# Fitting a minibinder to hypoxanthine phosphoribosyltransferase

On the surface of hypoxanthine phosphoribosyltransferase from Thermotogota, a helix and a strand form a hydrophobic patch bordered by loops carrying charged residues. A 64-residue minibinder covers this patch with two helices.

Target: MIEVMISKEQLNERIKQLGKEITDYYKDKTDTLHAVCVLKGSIHFFSELVQNIDLNVEYSFIQVSSYSGVSSTGRIRVKSWIDEPIEGRHVIVVEDILDTGLTLSYILDYLRRYRPADLKVVTLLKKLGRNPQVKPEFVGFEIEDKFVIGYGLDYNEKYRNLPYIGWVKGEIK

Starting binder: GKEEELSAFIADMFRKAYKALNAFPDDDDEDDDEDEDEYMDKFDPEFRAALLNLAKAMWKKRNQ

Folding the sequences together gives this model.
């Protein structure tokens, strides 16, 4: 039923490497990096990633509801706001999976209104064969276009706590 | 002490996460006593555990 796509060991190794990549990119630009965790799916990735960034890391949380994240008018509804001031900060937005990038584009537009010094996107997963609206600066894994779960990714609020990324063989209704 | 500082850090993170996820219409104005661990009970157990792990990880990073 569920097959392992990316093991816990592979996740840990790649996220350690991502943390170093991010550190190397920012270390001569700022002492402090503001990391935005997109809830709920990014929670495990975020937790592991920040432990591997050798800078001072501020955090904040943001949620975009699937029902109010994007409208036909292009206006996004963000159910929460940034609780920390980000003006002038170097900011990374940490997402679990990127396919179309539509939700991320609206999050970036929302955050940009607070005038951070820059905004970069970090995604754990990027689906191959997609042409997203947002180009991430840091990508953990490029994966096949399959329905994935685990490591924060859920199906009907289930499987989020699997310590690996799996995919479901068969149809999900 | 450091234990009290950790507790405050954890509570603050939970408060911020709750406010970010605030789509619950029954959280009314009677929550004027929002001290310490009040927000932890508002999360499902699995997410609460993940958030607690994040808080401890970030605390350790700050105090290494």
């Amino acid at each position: 039923m569920i097959e392992v796509m990316i093991s816990k060991e592979q996740l840990n190794e790649r996220i350690k490497q991502l943390g170093k990549e991010i550190t190397d990119y920012y270390k001569d630009k700022t002492d402090t990096l503001h990391a935005v965790c997109v809830l709920k799916g990014s929670i495990h990735f975020f937790s592991e990633l920040v432990q591997n960034i050798d800078l001072n890391v501020e955090y904040s949380f943001i949620q975009v509801s699937s029902y109010s994240g994007v409208s036909s008018t292009g206006r996004i509804r963000v159910k929460s706001w940034i609780d920390e001031p980000i003006e002038g900060r170097h900011v990374i937005v940490v997402e679990d999976i990127l396919d179309t990038g539509l939700t991320l584009s609206y999050i970036l537009d929302y955050l940009r209104r607070y005038r951070p010094a820059d905004l970069k996107v970090v995604t754990l997963l990027k689906k191959l064969g997609r042409n997203p609206q947002v180009k991430p600066e840091f990508v953990g894994f490029e994966i096949e276009d399959k329905f994935v779960i685990g490591y924060g990714l859920d199906y009907n609020e289930k499987y989020r706590n699997l310590p690996y990324i799996g995919w479901v063989k068969g149809e999900i209704k | 002490g450091k234990e009290e500082e950790l507790s405050a850090f954890i509570a603050d993170m939970f408060r911020k996460a709750y406010k970010a996820l605030n789509a619950f219409p029954d959280d009314d104005d009677e929550d004027d006593d929002e001290d310490e661990d009040e927000y932890m009970d508002k999360f499902d157990p699995e997410f609460r555990a993940a958030l607690l792990n994040l808080a401890k990880a970030m605390w350790k990073k700050r105090n290494q």

All structures and binding changes here come from computation, with nothing measured in the lab. Each step mutates the baseline, the best binder so far, and is compared with it.

## The helices and the loop between them

Problem: Would the L21I, A23S, K61R variant bind better or worse than the baseline?

Solution: Far worse, by prediction. In the baseline, Leu21 meets target Leu39, Lys40 and Gln63, Ala23 meets target Lys79, and Lys61 hydrogen-bonds to the target backbone at Ile53 and Leu55. The variant cannot be placed reliably, and no single mutation can be blamed.

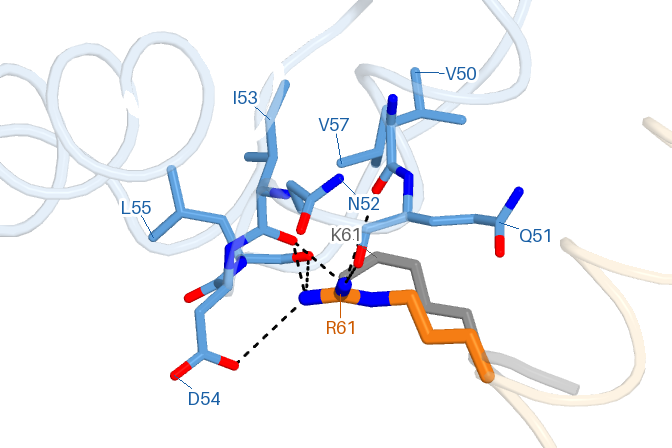
K61R, old side chain gray and new orange, with target residues including Ile53, Leu55 and Val57 in blue. Dashes in these pictures mark polar contacts in a single prediction; the description keeps to bonds found in a majority of the models.

Problem: Does L54A improve, impair or maintain binding?

Solution: It likely impairs it severely. Leu54 on helix 2 nestles against target Ile43, Phe46, Ser47 and Phe61, and with alanine no convincing complex emerges. Removing that bulk with nothing else changed may leave the core underfilled.

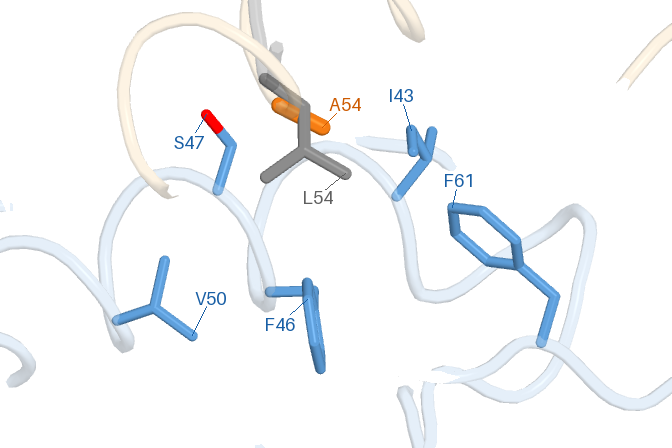
L54A, overlaid on the earlier pose, with target Ile43, Phe46, Ser47 and Phe61.

Problem: Does the A23I variant bind less or more avidly?

Solution: About equally, in the model, so alanine stays. Ala23 in the binder's loop rests on target Lys79, while isoleucine only grazes Lys79 and Ser80. Its extra carbons apparently find little to bury against.

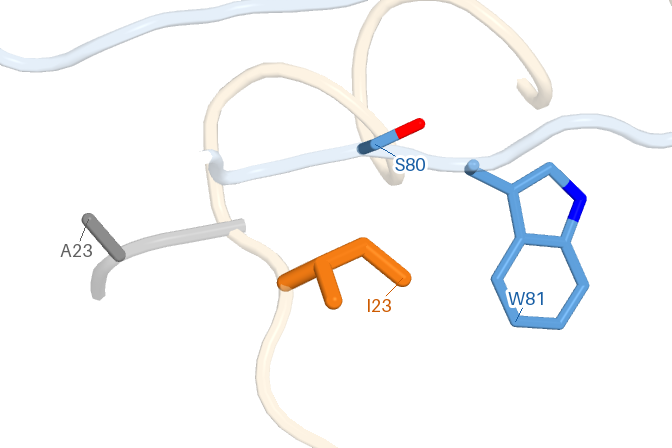
A23I near target Ser80 and Trp81, with the old binder overlaid on the new pose.

Problem: Do F9V, R15P and N53S improve complementarity?

Solution: No, predicted binding worsens sharply, leaving the binder's placement uncertain. Beforehand, Phe9 leans on target Tyr59, while binder Arg15 and Asn53 make only glancing contacts. Losing the aromatic ring could hurt, as could putting proline inside helix 1.

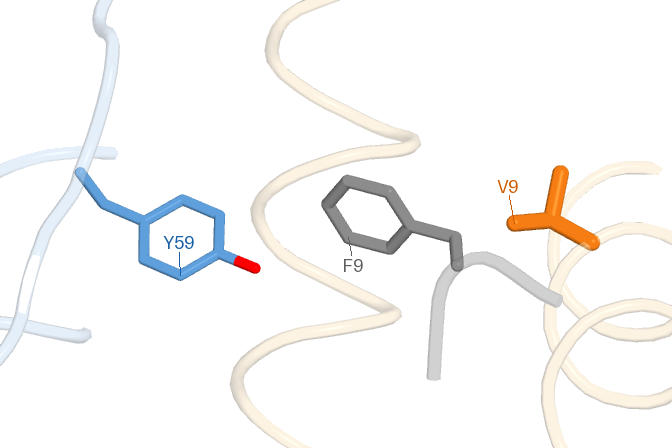
F9V, overlaid on the earlier pose, beside target Tyr59.

Problem: Consider E46L. Does it raise, lower or preserve binding?

Solution: It roughly preserves computed binding and is not kept. Both side chains lie against target Asn161 from helix 2, suggesting that the charge is dispensable.

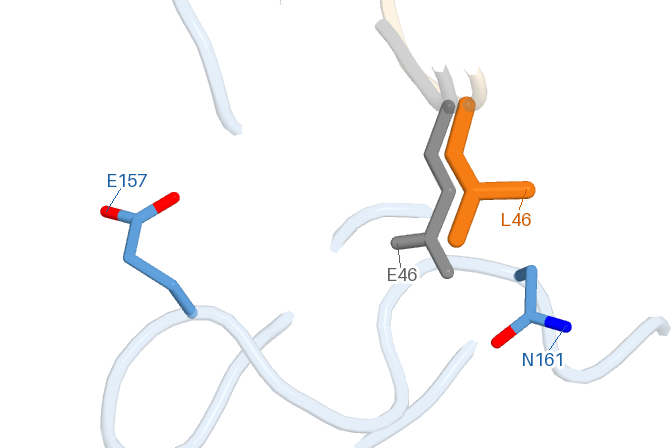
E46L with target Glu157 and Asn161.

Problem: Would D44E bind better or worse than the baseline?

Solution: Better, by prediction, and it joins the baseline. Asp44 in the loop forms a salt bridge with target Lys40, yet the longer glutamate has no lasting partner. Meanwhile, binder Phe24 gains contact with target Lys79, so the benefit may come indirectly, from the loop settling differently.

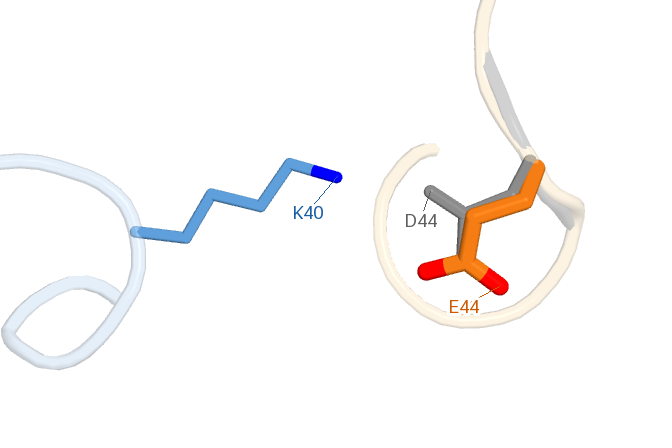
D44E beside target Lys40.

## Helix 1 and the aromatic strand

Problem: Do D12R, M13F and D28S improve, impair or maintain binding?

Solution: They likely impair it greatly. Met13 spans target Tyr59 and Phe61, whereas phenylalanine meets Phe61 and Trp81. The other mutations remove faint contacts, and binder Leu51 loses target Phe61. A rigid ring may fit less well than flexible methionine, though this step does not isolate it.

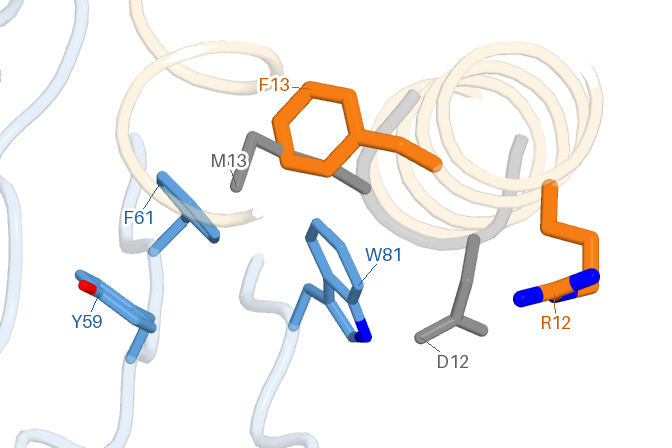
M13F and D12R with target Tyr59, Phe61 and Trp81.

Problem: Does the A23G variant bind less or more avidly?

Solution: About as avidly, by computation, and the baseline stands. Alanine skims target Lys79 and Trp81, and glycine only Lys79. Binder Phe24 loses its hold on target Lys79, and binder Arg15 its salt bridge to target Asp83, so neither contact seems essential.

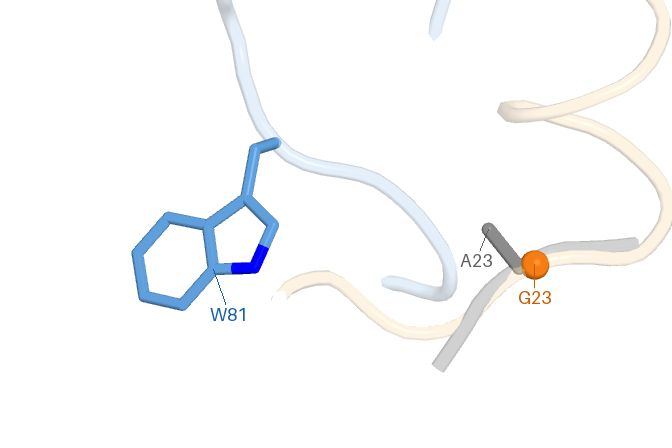
A23G near target Trp81.

Problem: Do A20L, A23Q and F24L improve the fit?

Solution: No, modelled binding is far worse. Ala20 touches only target Phe61, while leucine also reaches Ile62, Gln63, Lys79 and Ser80. Binder Gln23 hydrogen-bonds to target Ser65, and Leu24 makes a backbone hydrogen bond with target Lys79. However, binder Lys16 loses target Tyr59 and Asp83. The new contacts may come at the price of unseating helix 1.

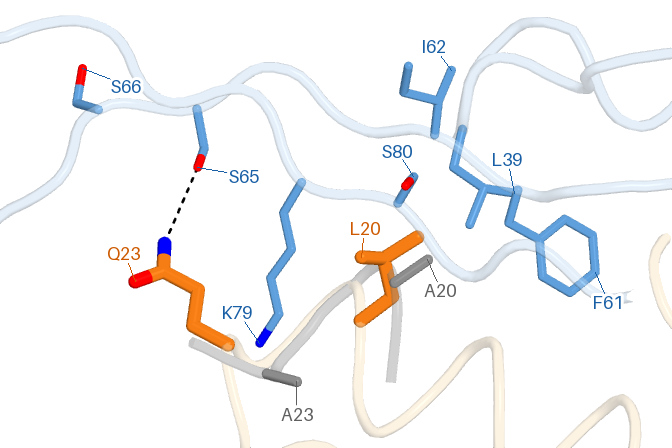
A20L and A23Q with target Phe61, Ile62, Ser65, Lys79 and Ser80.

Problem: Consider K16Y. Does it raise, lower or preserve binding?

Solution: It lowers predicted binding steeply. Lys16 lies along target Tyr59, Phe61 and Asp83, while the tyrosine variant has no dependable bound arrangement. A site with both rings and acids plausibly prefers a flexible carbon chain with a positive tip.

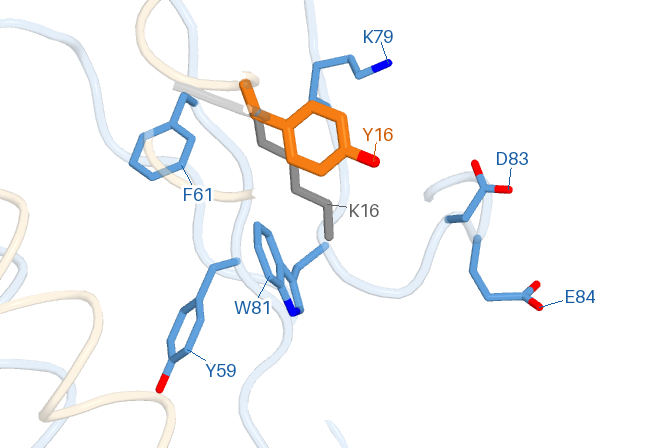
K16Y with target Tyr59, Phe61, Asp83 and Glu84.

Problem: Would the A17I, A23S, R62A variant bind better or worse?

Solution: Much worse, in the model. Ala17 sits on target Phe61, and isoleucine adds Trp81, while binder positions 23 and 62 give up light contacts. Binder Phe9 and Lys16 both lose target Tyr59, perhaps because extra bulk at position 17 tilts the helix.

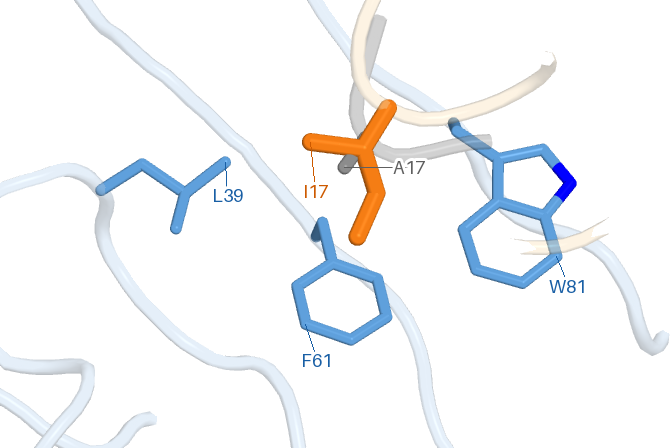
A17I with target Leu39, Phe61 and Trp81.

## Helix 2 and the target helix

Problem: Do L54A, M58I and R62Q improve, impair or maintain binding?

Solution: They likely improve it, and all three enter the baseline. Ala54 keeps target Phe46 and Ser47 but gives up Ile43 and Phe61. Ile58 retains methionine's contacts with target Val57 and Tyr59 and adds Val50. Gln62 hydrogen-bonds to the backbone of target Val57, which arginine only brushes. Elsewhere, binder Met13 gains target Phe46, and Lys16 forms a salt bridge with target Glu84.

L54A alone is very damaging in the starting design, so context matters. Its companions here, or the earlier D44E, may let the helices repack around the smaller residue.

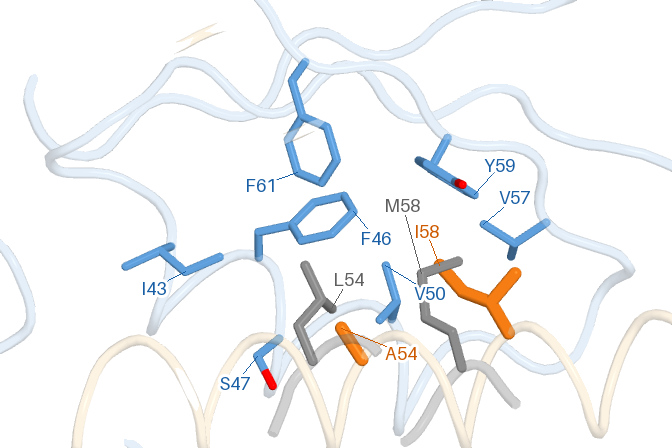
L54A and M58I with target Phe46, Ser47, Val50, Val57 and Tyr59.

Problem: Does the K19L, A23G, A50P variant bind less or more avidly?

Solution: About equally, by prediction, so none is adopted. Pro50 keeps alanine's backbone hydrogen bond to target Ser47 and adds Ile43 and His44. Leu19 finds target Trp81, while Gly23 lets go of target Ser80. Losses elsewhere, including the salt bridge to target Glu84, may offset the gains.

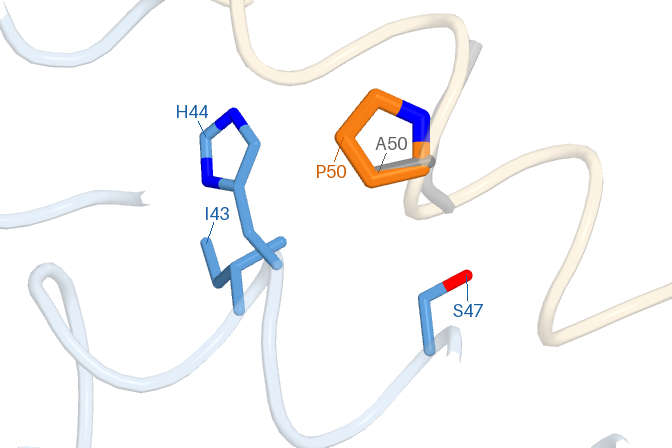
A50P with target Ile43, His44 and Ser47.

## Both helices along the strand

Problem: Do M13F, A17Y and K61F improve complementarity?

Solution: No, computed binding falls a long way. Phe13 lacks methionine's contact with target Phe46, and Tyr17 extends beyond target Phe61 to Leu39 and Ile43. Binder position 61 trades hydrogen bonds to the backbone of target Val50 and Ile53 for packing against target Asp54, Leu55 and Asn56. Crowding and lost hydrogen bonds could both contribute.

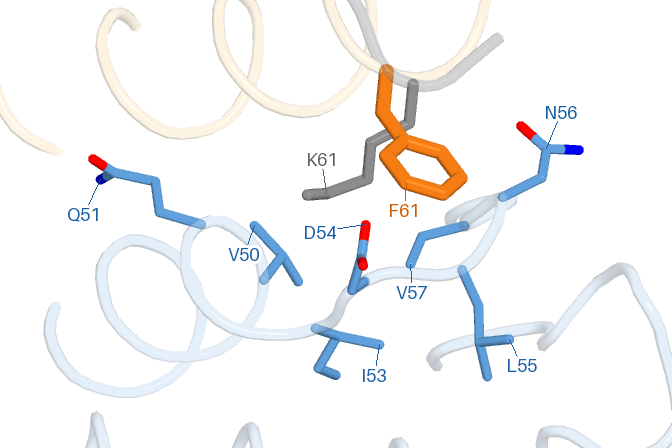
K61F with target Val50, Ile53, Asp54, Leu55 and Asn56.

Problem: Consider M13W. Does it raise, lower or preserve binding?

Solution: It lowers expected binding drastically. Met13 fits among target Phe46, Tyr59 and Phe61, but tryptophan yields no trustworthy complex. Together with both M13F variants, this suggests there is too little room for another ring.

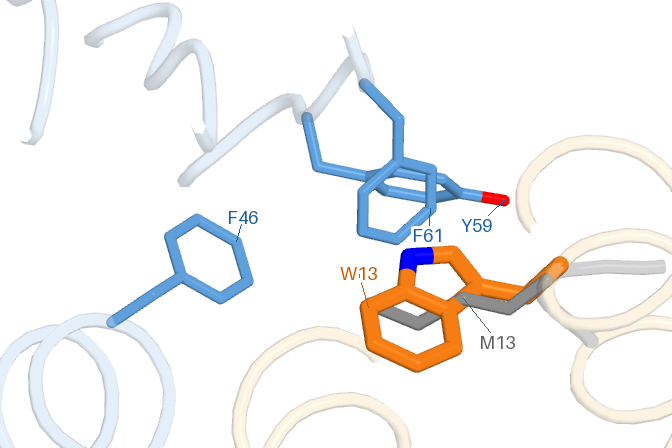
M13W, overlaid on the earlier pose, with target Phe46, Tyr59 and Phe61.

Problem: Would K16R bind better or worse than the baseline?

Solution: Neither; predicted binding is about the same, and lysine stays. Arginine keeps lysine's contacts, adding hydrogen bonds to target Tyr59 and a salt bridge to target Asp83. Binder Met13 and Ala23 lose target Phe46 and Ser80 respectively, which may cancel the benefit.

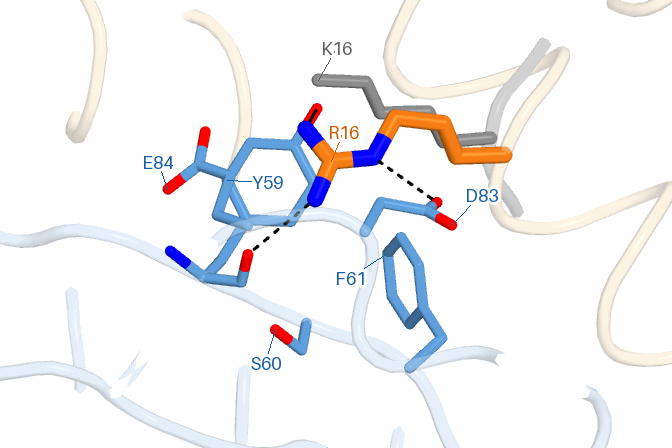
K16R with target Tyr59, Phe61, Asp83 and Glu84.

## The whole interface

The best design overall carries D44E, L54A, M58I and R62Q: GKEEELSAFIADMFRKAYKALNAFPDDDDEDDDEDEDEYMDKFEPEFRAALLNAAKAIWKKQNQ

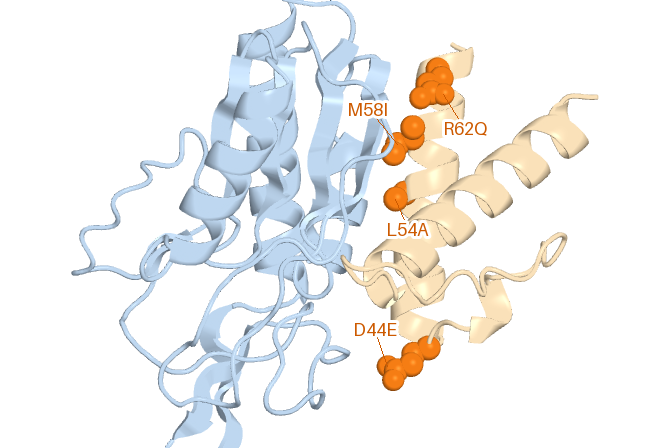
The final complex, target pale blue and binder pale orange, with side chains that differ from the start as orange spheres.

The predictions favor a binder that covers target Phe46, Tyr59 and Phe61 without crowding them. On helix 1, that means flexible Met13 and a long, positive side chain at position 16, either lysine or arginine. Aromatic Phe9, small Ala17 and Ala20, and Leu21 also look worth keeping, although they change only alongside other mutations.

On helix 2, binder Phe47 and Leu51 supply hydrophobic contacts but are never varied. Ala54, Ile58 and Gln62 are favored as a set, with Lys61 and Gln62 hydrogen-bonding to the target backbone. Glutamate is preferred to aspartate at loop position 44, while binder positions 23 and 46 tolerate substitution.

The predictions argue against aromatic rings at positions 13 and 16 and against shrinking Leu54 on its own. More tentatively, they disfavor bulk at positions 17 and 20 and proline within helix 1.